# Mutations in a nanobody designed against ribosomal protein uL29

The target was uL29, a protein of the large subunit of the bacterial ribosome. The site was a largely helical surface on which charged and polar side chains were interspersed with hydrophobic ones. The binder was a nanobody (VHH) of 114 residues.

Target sequence: MSKARDELNILRNLSDEELLRRVDELKRTLFALRSLVKIEGKGNSGQIRNAKKEIARILTIIRERQISKEKNTYKK

Starting nanobody sequence: QVQLVESGGGLVQAEGSLRLSCLVSGDIGSVFSIGWYRQAPGKQREFVARINNYNYPTYADSVRGRFTISKDNSKKTLYLQMGSLQPEDTAVYYCRLIEGGSYWGQGTQVTVSS

Structure prediction before any mutation:
């Protein structure tokens, strides 16, 4: 069972507020990882890629929830 | 199952230092984030510091520059080095692991006298 699938299942159980906090933390982490590359001259490309992927997964979940809410507006 | 055991609390004079430890029963290097919260008498539990699986630390404004969070994956231990302690830092300090939900330790009391 892949680590990415386990993480996705965990993320889908988080509230919107928890997901947004996680995105904010990951964006700060991504900025720090990119700054470290400039200072040390070593690639953190695997960590940068993984952080970008995690952000993308969270934003996808948030967008999916937003679309579901928009479809429900017809009930009013 | 994950268990978290805090230690290192105690009574210390203002401007003093303490080092808290949190022993984790699981692999500390593979979790999304692990950190410290504290609860003073009559207040809600508040964030202190956390470190994620990319080794990036985040601090509350009230402790930035005075506290340092670190982890040792080989010892499965999270640390909080607390310096320049003030009476307002008095609280029960809790270790928290964030892995899709929250796991909390039992807490360790820190008391700073003036």
């Amino acid at each position: 069972m892949s680590k990415a699938r386990d993480e996705l299942n965990i993320l889908r159980n988080l509230s919107d507020e928890e997901l947004l906090r996680r995105v904010d933390e990951l964006k700060r982490t991504l900025f720090a990882l990119r700054s470290l590359v400039k200072i040390e001259g070593k690639g953190n490309s695997g960590q940068i890629r993984n952080a970008k992927k995690e952000i993308a997964r969270i934003l996808t979940i948030i967008r999916e929830r937003q679309i579901s809410k928009e479809k429900n507006t017809y009930k009013k | 199952q994950v268990q978290l055991v805090e230690s290192g609390g105690g009574l210390v004079q203002a401007e003093g230092s303490l080092r808290l430890s949190c022993l984790v029963s699981g692999d500390i290097g593979s979790v999304f984030s692990i950190g410290w919260y504290r609860q003073a008498p009559g207040k809600q539990r508040e964030f202190v510091a956390r470190i994620n699986n990319y080794n990036y630390p985040t601090y509350a404004d009230s402790v930035r520059g005075r506290f340092t969070i670190s982890k040792d994956n080989s010892k499965k231990t999270l640390y909080l080095q607390m310096g320049s302690l003030q009476p307002e830092d008095t609280a029960v300090y809790y270790c928290r692991l964030i892995e899709g939900g929250s796991y909390w330790g039992q807490g360790t009391q820190v008391t700073v006298s003036s």

All structures and outcomes described here were computed, and none was tested experimentally. Residues are numbered sequentially along each chain, without an antibody numbering scheme. Each mutant was made from, and compared with, the best design so far, called the template.

In the starting model, nanobody F32 in CDR1 rested against target R22, L26 and E54. In CDR2, R50 formed a salt bridge with target E25, and N52 a hydrogen bond with target T29. Nanobody Y54 and Y56, in the same loop, lay against the helices around T29.

## 1. Y56A

The Y56A mutant was predicted to bind worse than the template. In CDR2, the tyrosine had covered target R28, T29 and A32, whereas the alanine mutant could not be placed reliably on the target. A methyl group probably leaves bare most of the helix surface that an aromatic ring can cover.

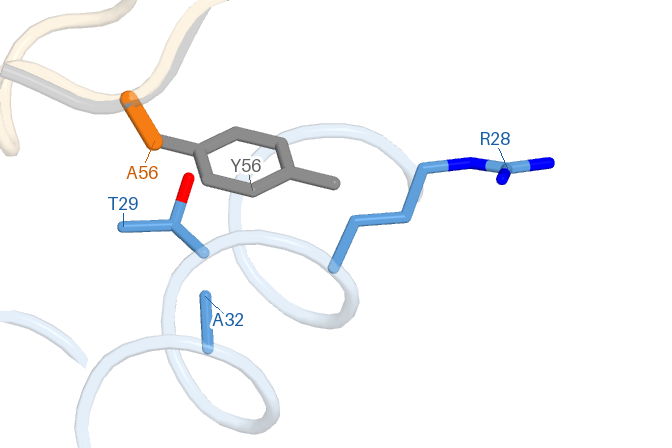
Y56A overlaid on the template's pose, with the old side chain in gray, the new one in orange and target R28, T29 and A32 in blue. In every panel, a dashed line is a polar contact in that particular model; a bond that most other predictions lack is treated as absent in the text.

## 2. Y54L

Y54L, also in CDR2, was expected to hurt binding. The tyrosine had nestled against target L26, T29, Q47, N50 and A51 and hydrogen-bonded to the backbone of A51. With leucine, no dependable binding geometry emerged. Leucine is hydrophobic but lacks both the flat ring and the hydroxyl, which suggested that hydrophobicity alone was insufficient here.

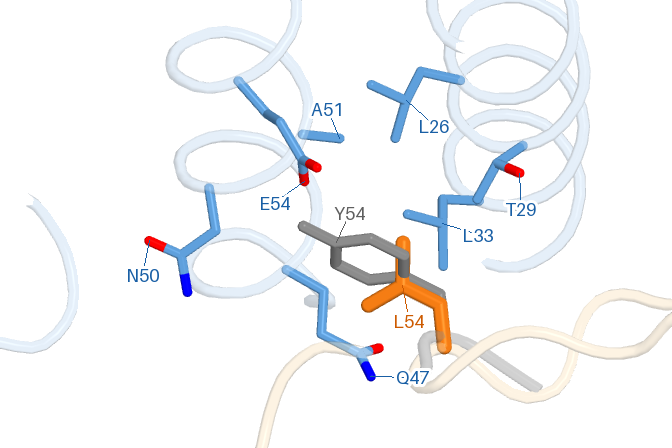
Y54L superimposed on the template's pose, near target L26, T29, Q47, N50 and A51.

## 3. Y54Q

Worse binding was predicted for Y54Q, and the position of the nanobody became uncertain. Glutamine can form hydrogen bonds, but it is shorter and more flexible than tyrosine. It presumably could not both fill the space beside target L26 and T29 and reach the backbone of A51.

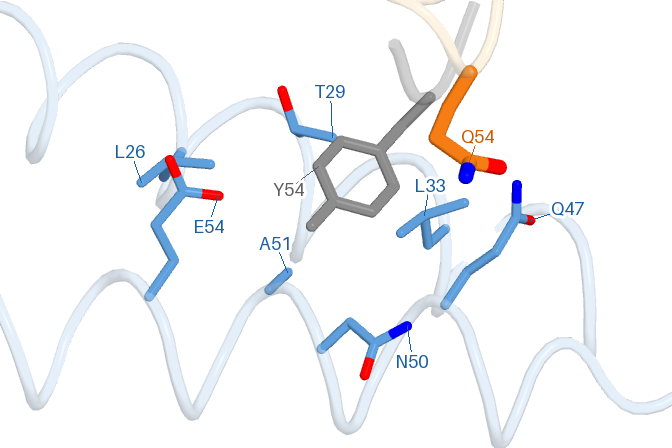
Y54Q laid onto the template's pose, with target L26, T29, Q47, N50 and A51.

## 4. S33K

The CDR1 mutation S33K was expected to hurt. Serine had only grazed target E25, and the lysine mutant gave no trustworthy model of the complex. Although lysine could in principle pair with a glutamate, E25 already had a partner in nanobody R50. A long, positively charged neighbour may have crowded that pair.

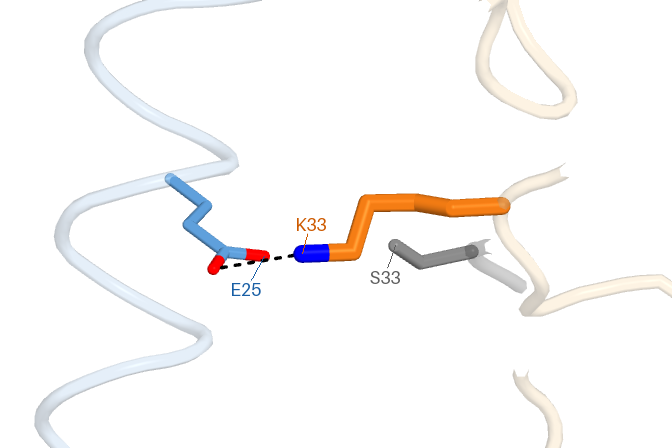
S33K beside target E25.

## 5. Y54R

With Y54R, the nanobody was predicted to bind worse. The tyrosine's packing and its hydrogen bond to target A51 gave way to an ill-defined complex. Arginine has length and a planar end, but its charge and flexibility probably made it a poor substitute for a rigid ring against largely uncharged residues.

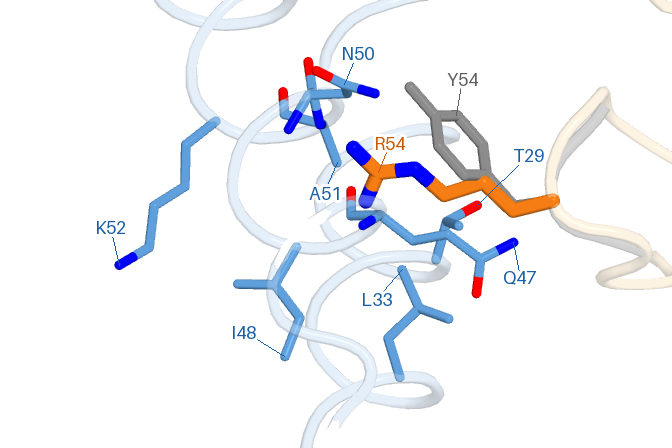
Y54R overlaid on the template's pose, near target T29, L33, Q47, N50 and A51.

## 6. N52R

N52R was predicted to bind far worse than the template. This CDR2 asparagine had hydrogen-bonded to target T29, and the arginine mutant had no credible docked arrangement. Because nanobody Y54 and Y56 also met T29, the space around it was probably too confined for a much longer, charged side chain.

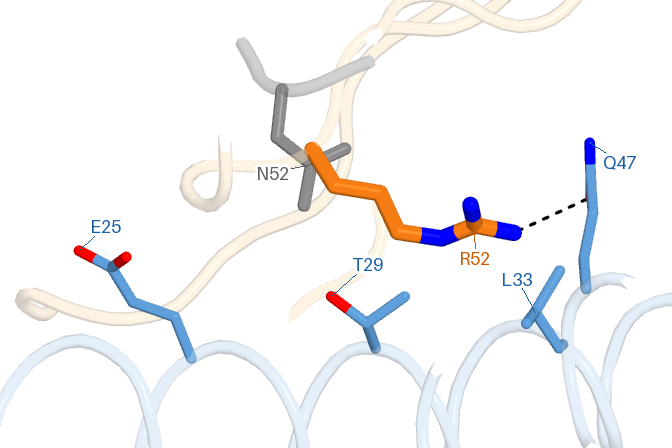
N52R with target E25, T29, L33 and Q47.

## 7. R50H

The R50H mutation in CDR2 was expected to hurt binding. Arginine had lain against target E25 and formed a salt bridge with it, while the histidine mutant was not docked with any certainty. Histidine is shorter and mostly uncharged at neutral pH, so loss of the ion pair was the likely cause.

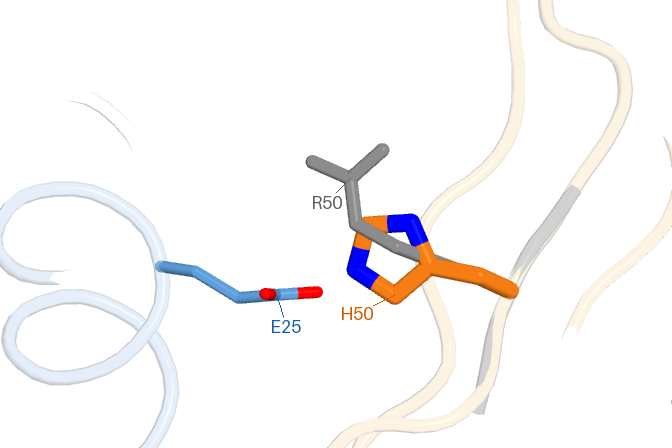
R50H superimposed on the template's pose, next to target E25.

## 8. Y56N

The prediction for Y56N was worse binding. The tyrosine's contacts with target R28, T29 and A32 were not replaced by any reliable arrangement. As with alanine, the side chain was probably too small to span this patch, and a polar amide did not appear to compensate.

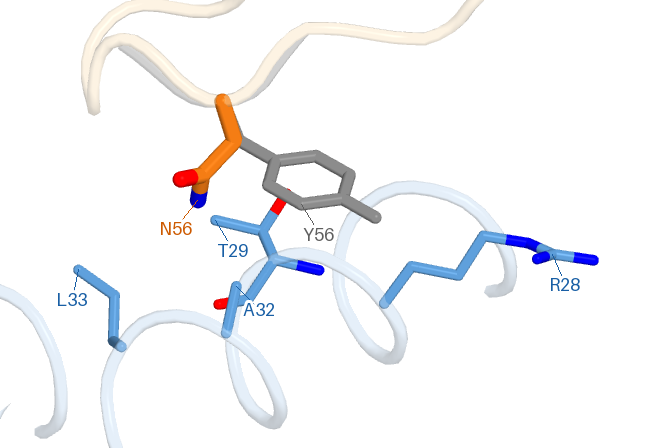
Y56N laid onto the template's pose, with target R28, T29, A32 and L33.

## 9. Y54V

Y54V was predicted to bind worse, and its placement on the target was unresolved. Short, branched valine could hardly reproduce the tyrosine's reach from target L26 to A51, and it has no side-chain hydrogen-bonding group. Taken with the leucine, glutamine and arginine mutants, this suggested that the site favored a rigid ring with a polar tip.

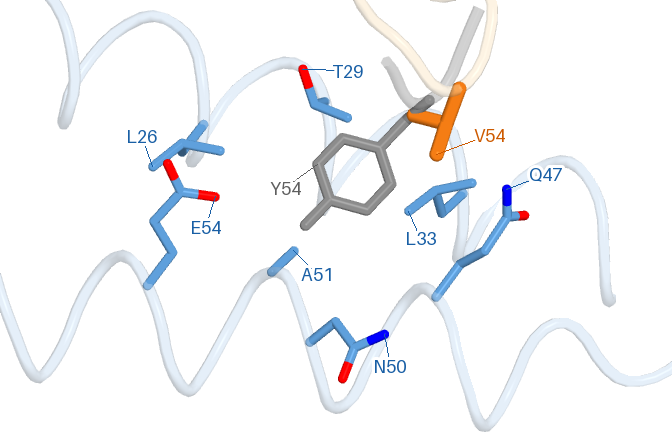
Y54V overlaid on the template's pose, among target L26, T29, Q47, N50 and A51.

## 10. I98L

I98L, in CDR3, was expected to help binding. Isoleucine had made no consistent contact with the target, whereas leucine packed against target I10. Nanobody F32 also gained contacts with target I10 and L11, and nanobody N52 with target E25. Leucine branches farther from the backbone than isoleucine, which may have let it reach this hydrophobic patch and helped the neighbouring loop settle there. This mutant became the template.

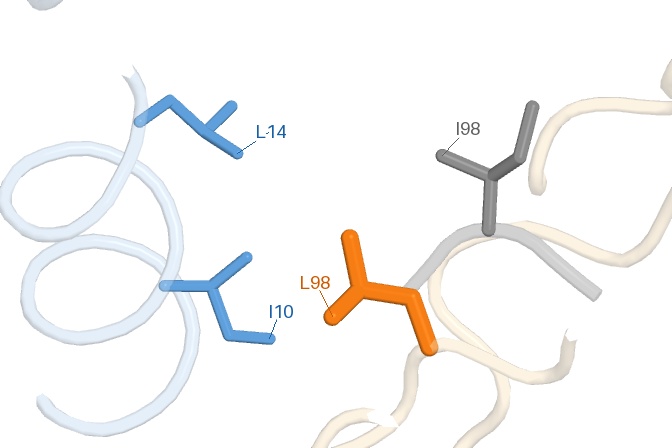
I98L near target I10 and L14.

## 11. F32Y

The F32Y mutant was predicted to bind better. In the template, this CDR1 phenylalanine had lain against target I10, L11, R22 and E54. The tyrosine instead hydrogen-bonded to R22 through its own backbone, and the nanobody shifted on the target.

In the new position, nanobody S30 hydrogen-bonded to target E7, V31 packed against E7, and R50 packed against target E25. Nanobody N52 and T58 lost their contacts with E25. The benefit therefore seemed to come from the repositioning, since no bond from the added hydroxyl was seen. F32Y was carried forward alongside I98L.

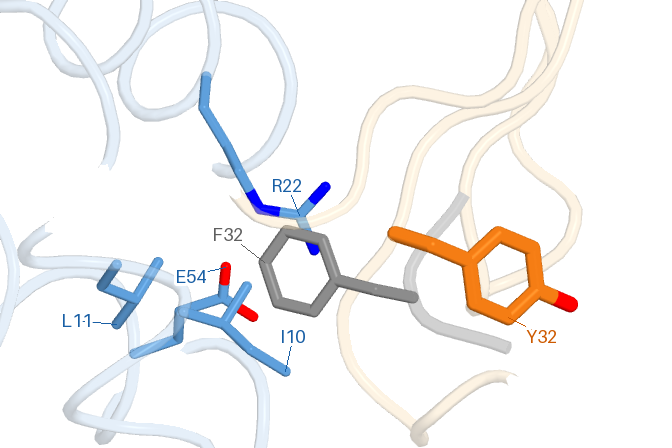
F32Y with target I10, L11, R22 and E54.

## 12. V31L

V31L left predicted binding about the same. Valine in CDR1 had touched target E7 and I10, and the longer leucine kept these contacts while extending to L11 and E54. The wider contact did not translate into a better outcome, and the template was retained.

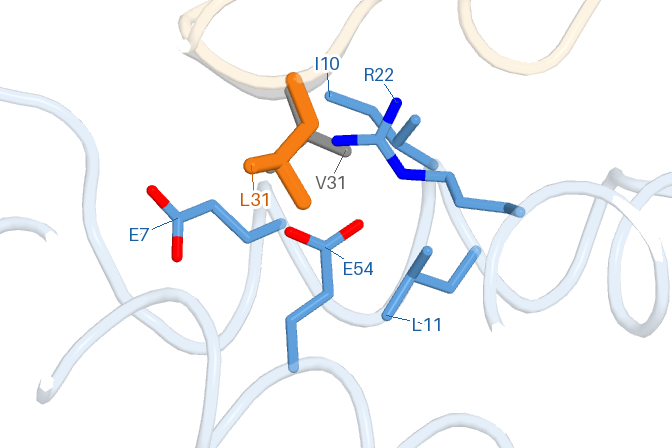
V31L beside target E7, I10, L11, R22 and E54.

## 13. N55D

N55D was expected to make little difference. Neither asparagine nor aspartate at this CDR2 position contacted the target consistently, so the added negative charge apparently had nothing to attract or repel. The mutation was not kept.

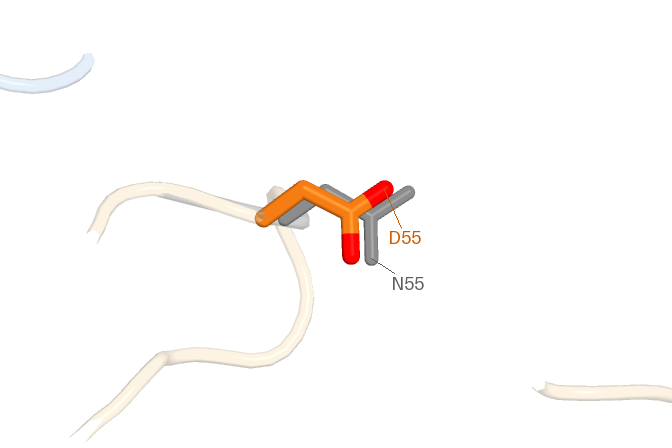
N55D, with no target residue close enough to be drawn.

## 14. Y56T

Far worse binding was predicted for Y56T. Tyrosine had still covered target R28, T29 and A32 in the current template, and threonine left the complex without a reliable geometry. Threonine retains a hydroxyl but, like alanine and asparagine, lacks the ring. The broad aromatic surface thus appeared to matter even after the nanobody had shifted.

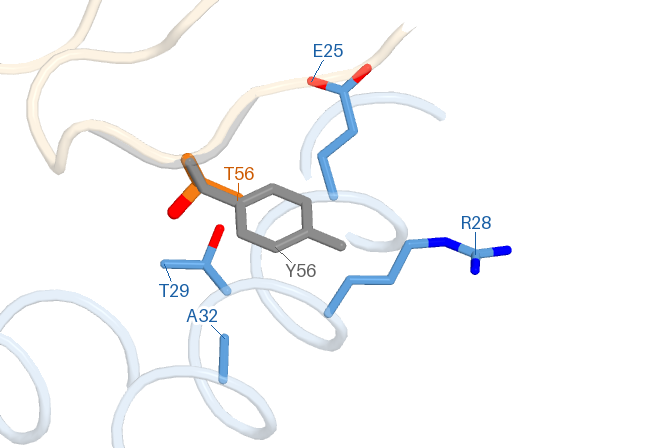
Y56T superimposed on the template's pose, near target E25, R28, T29 and A32.

## 15. D27E and L98E

Together, D27E and L98E were expected to hurt binding. Nanobody position 27 in CDR1 made no lasting target contact with either residue. In CDR3, L98, which by then rested against target L14 and E18, was replaced by a glutamate that formed a salt bridge with target R21. An exposed ion pair may not have repaid the lost packing, especially near the acidic E18. Neither mutation was tested alone, so their effects could not be separated, and neither was kept.

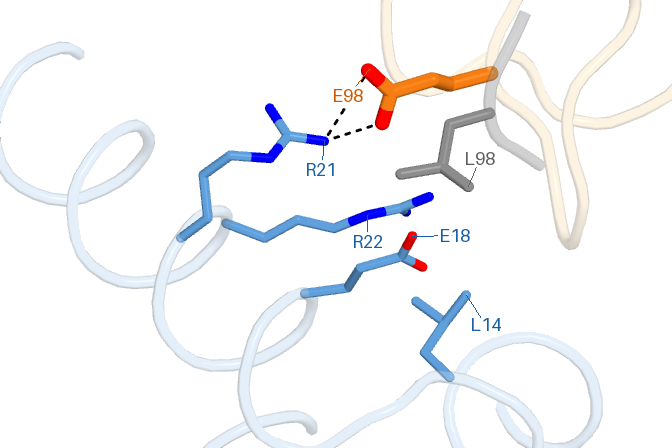
L98E with target L14, E18, R21 and R22.

## 16. V31L and G100R

The double mutant V31L and G100R was predicted to bind better. Where valine had met target E7 and I10, leucine also reached L11, R22 and E54. In CDR3, glycine had only brushed target I10, N13 and L14, whereas arginine packed against I10 and formed a salt bridge with D6.

Elsewhere, nanobody S30 gained contact with target K3, S33 a hydrogen bond to target R22, and E99 contact with target L14. Nanobody R50 lost its packing against target E25, L98 its packing against L14, and R96 its salt bridge with target E18.

V31L alone had been neutral on this template, which pointed to G100R, either by itself or in cooperation with the leucine. Arginine plausibly suited the spot because its aliphatic stem could lie on I10 while its charged end reached D6. Both mutations entered the template.

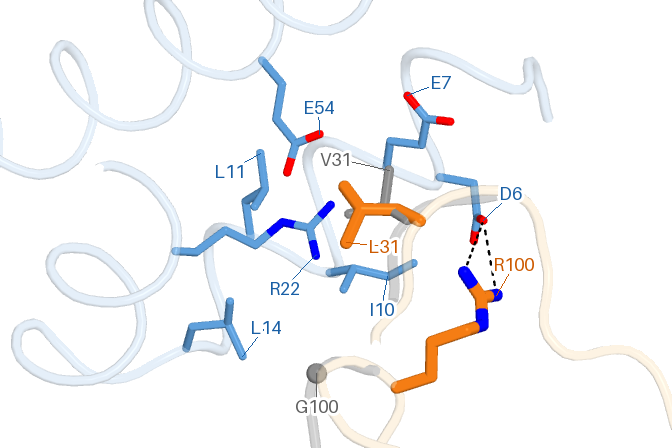
V31L and G100R with target D6, E7, I10, L11, L14, R22 and E54.

## 17. S30Y

S30Y was expected to hurt. This CDR1 serine had touched target K3 and hydrogen-bonded to target E7, whereas tyrosine kept only the K3 contact. Its hydroxyl lies much farther from the backbone and was probably out of position for E7. The template was unchanged.

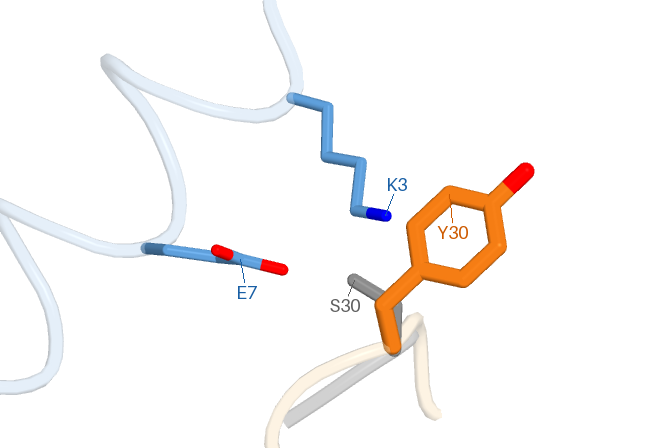
S30Y beside target K3 and E7.

## The best design and what the target favors

Mutant 16 was the best design overall, carrying V31L, F32Y, I98L and G100R. It was predicted to bind far better than the starting nanobody, and its interface was modelled with confidence.

Final nanobody sequence: QVQLVESGGGLVQAEGSLRLSCLVSGDIGSLYSIGWYRQAPGKQREFVARINNYNYPTYADSVRGRFTISKDNSKKTLYLQMGSLQPEDTAVYYCRLLERGSYWGQGTQVTVSS

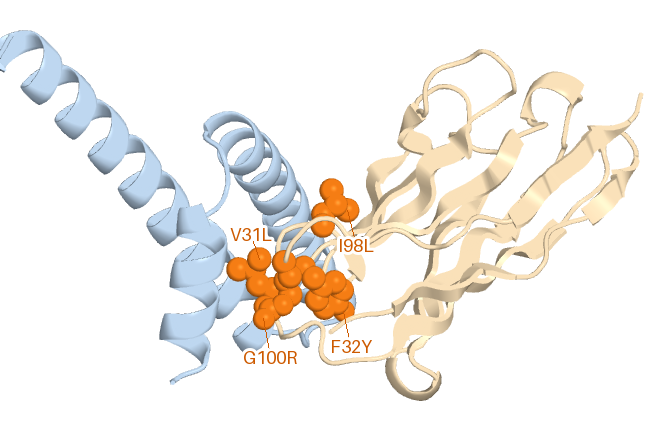
The whole final complex, with the target in pale blue, the nanobody in pale orange and the side chains that differ from the start as orange spheres.

The predictions favored an intact CDR2. Nanobody Y54 supplied a ring against target L26, T29, Q47, N50 and A51, with hydrogen bonds in the final model to the backbone of N50 and A51 and to E54. Y56 supplied another ring over target R28, T29 and A32. Alongside them, the compact, polar N52 bonded to target T29, and the long, positive R50 paired with target E25.

In CDR1 and CDR3, the predictions favored a small hydrogen-bonding residue at position 30 for target E7, tyrosine at 32 and leucine at 98. They also favored leucine at 31, against target I10 and L11, combined with arginine at 100, facing target D6. Target R22 was held by hydrogen bonds from the Y32 backbone, S33 and N53, and by a salt bridge from E99, although positions 53 and 99 were never varied.

The changes to avoid, on these predictions, were non-aromatic residues at nanobody positions 54 and 56, long positive side chains at 33 and 52, loss of the arginine at 50, a bulky ring at 30 and, less certainly, an acidic residue at 98.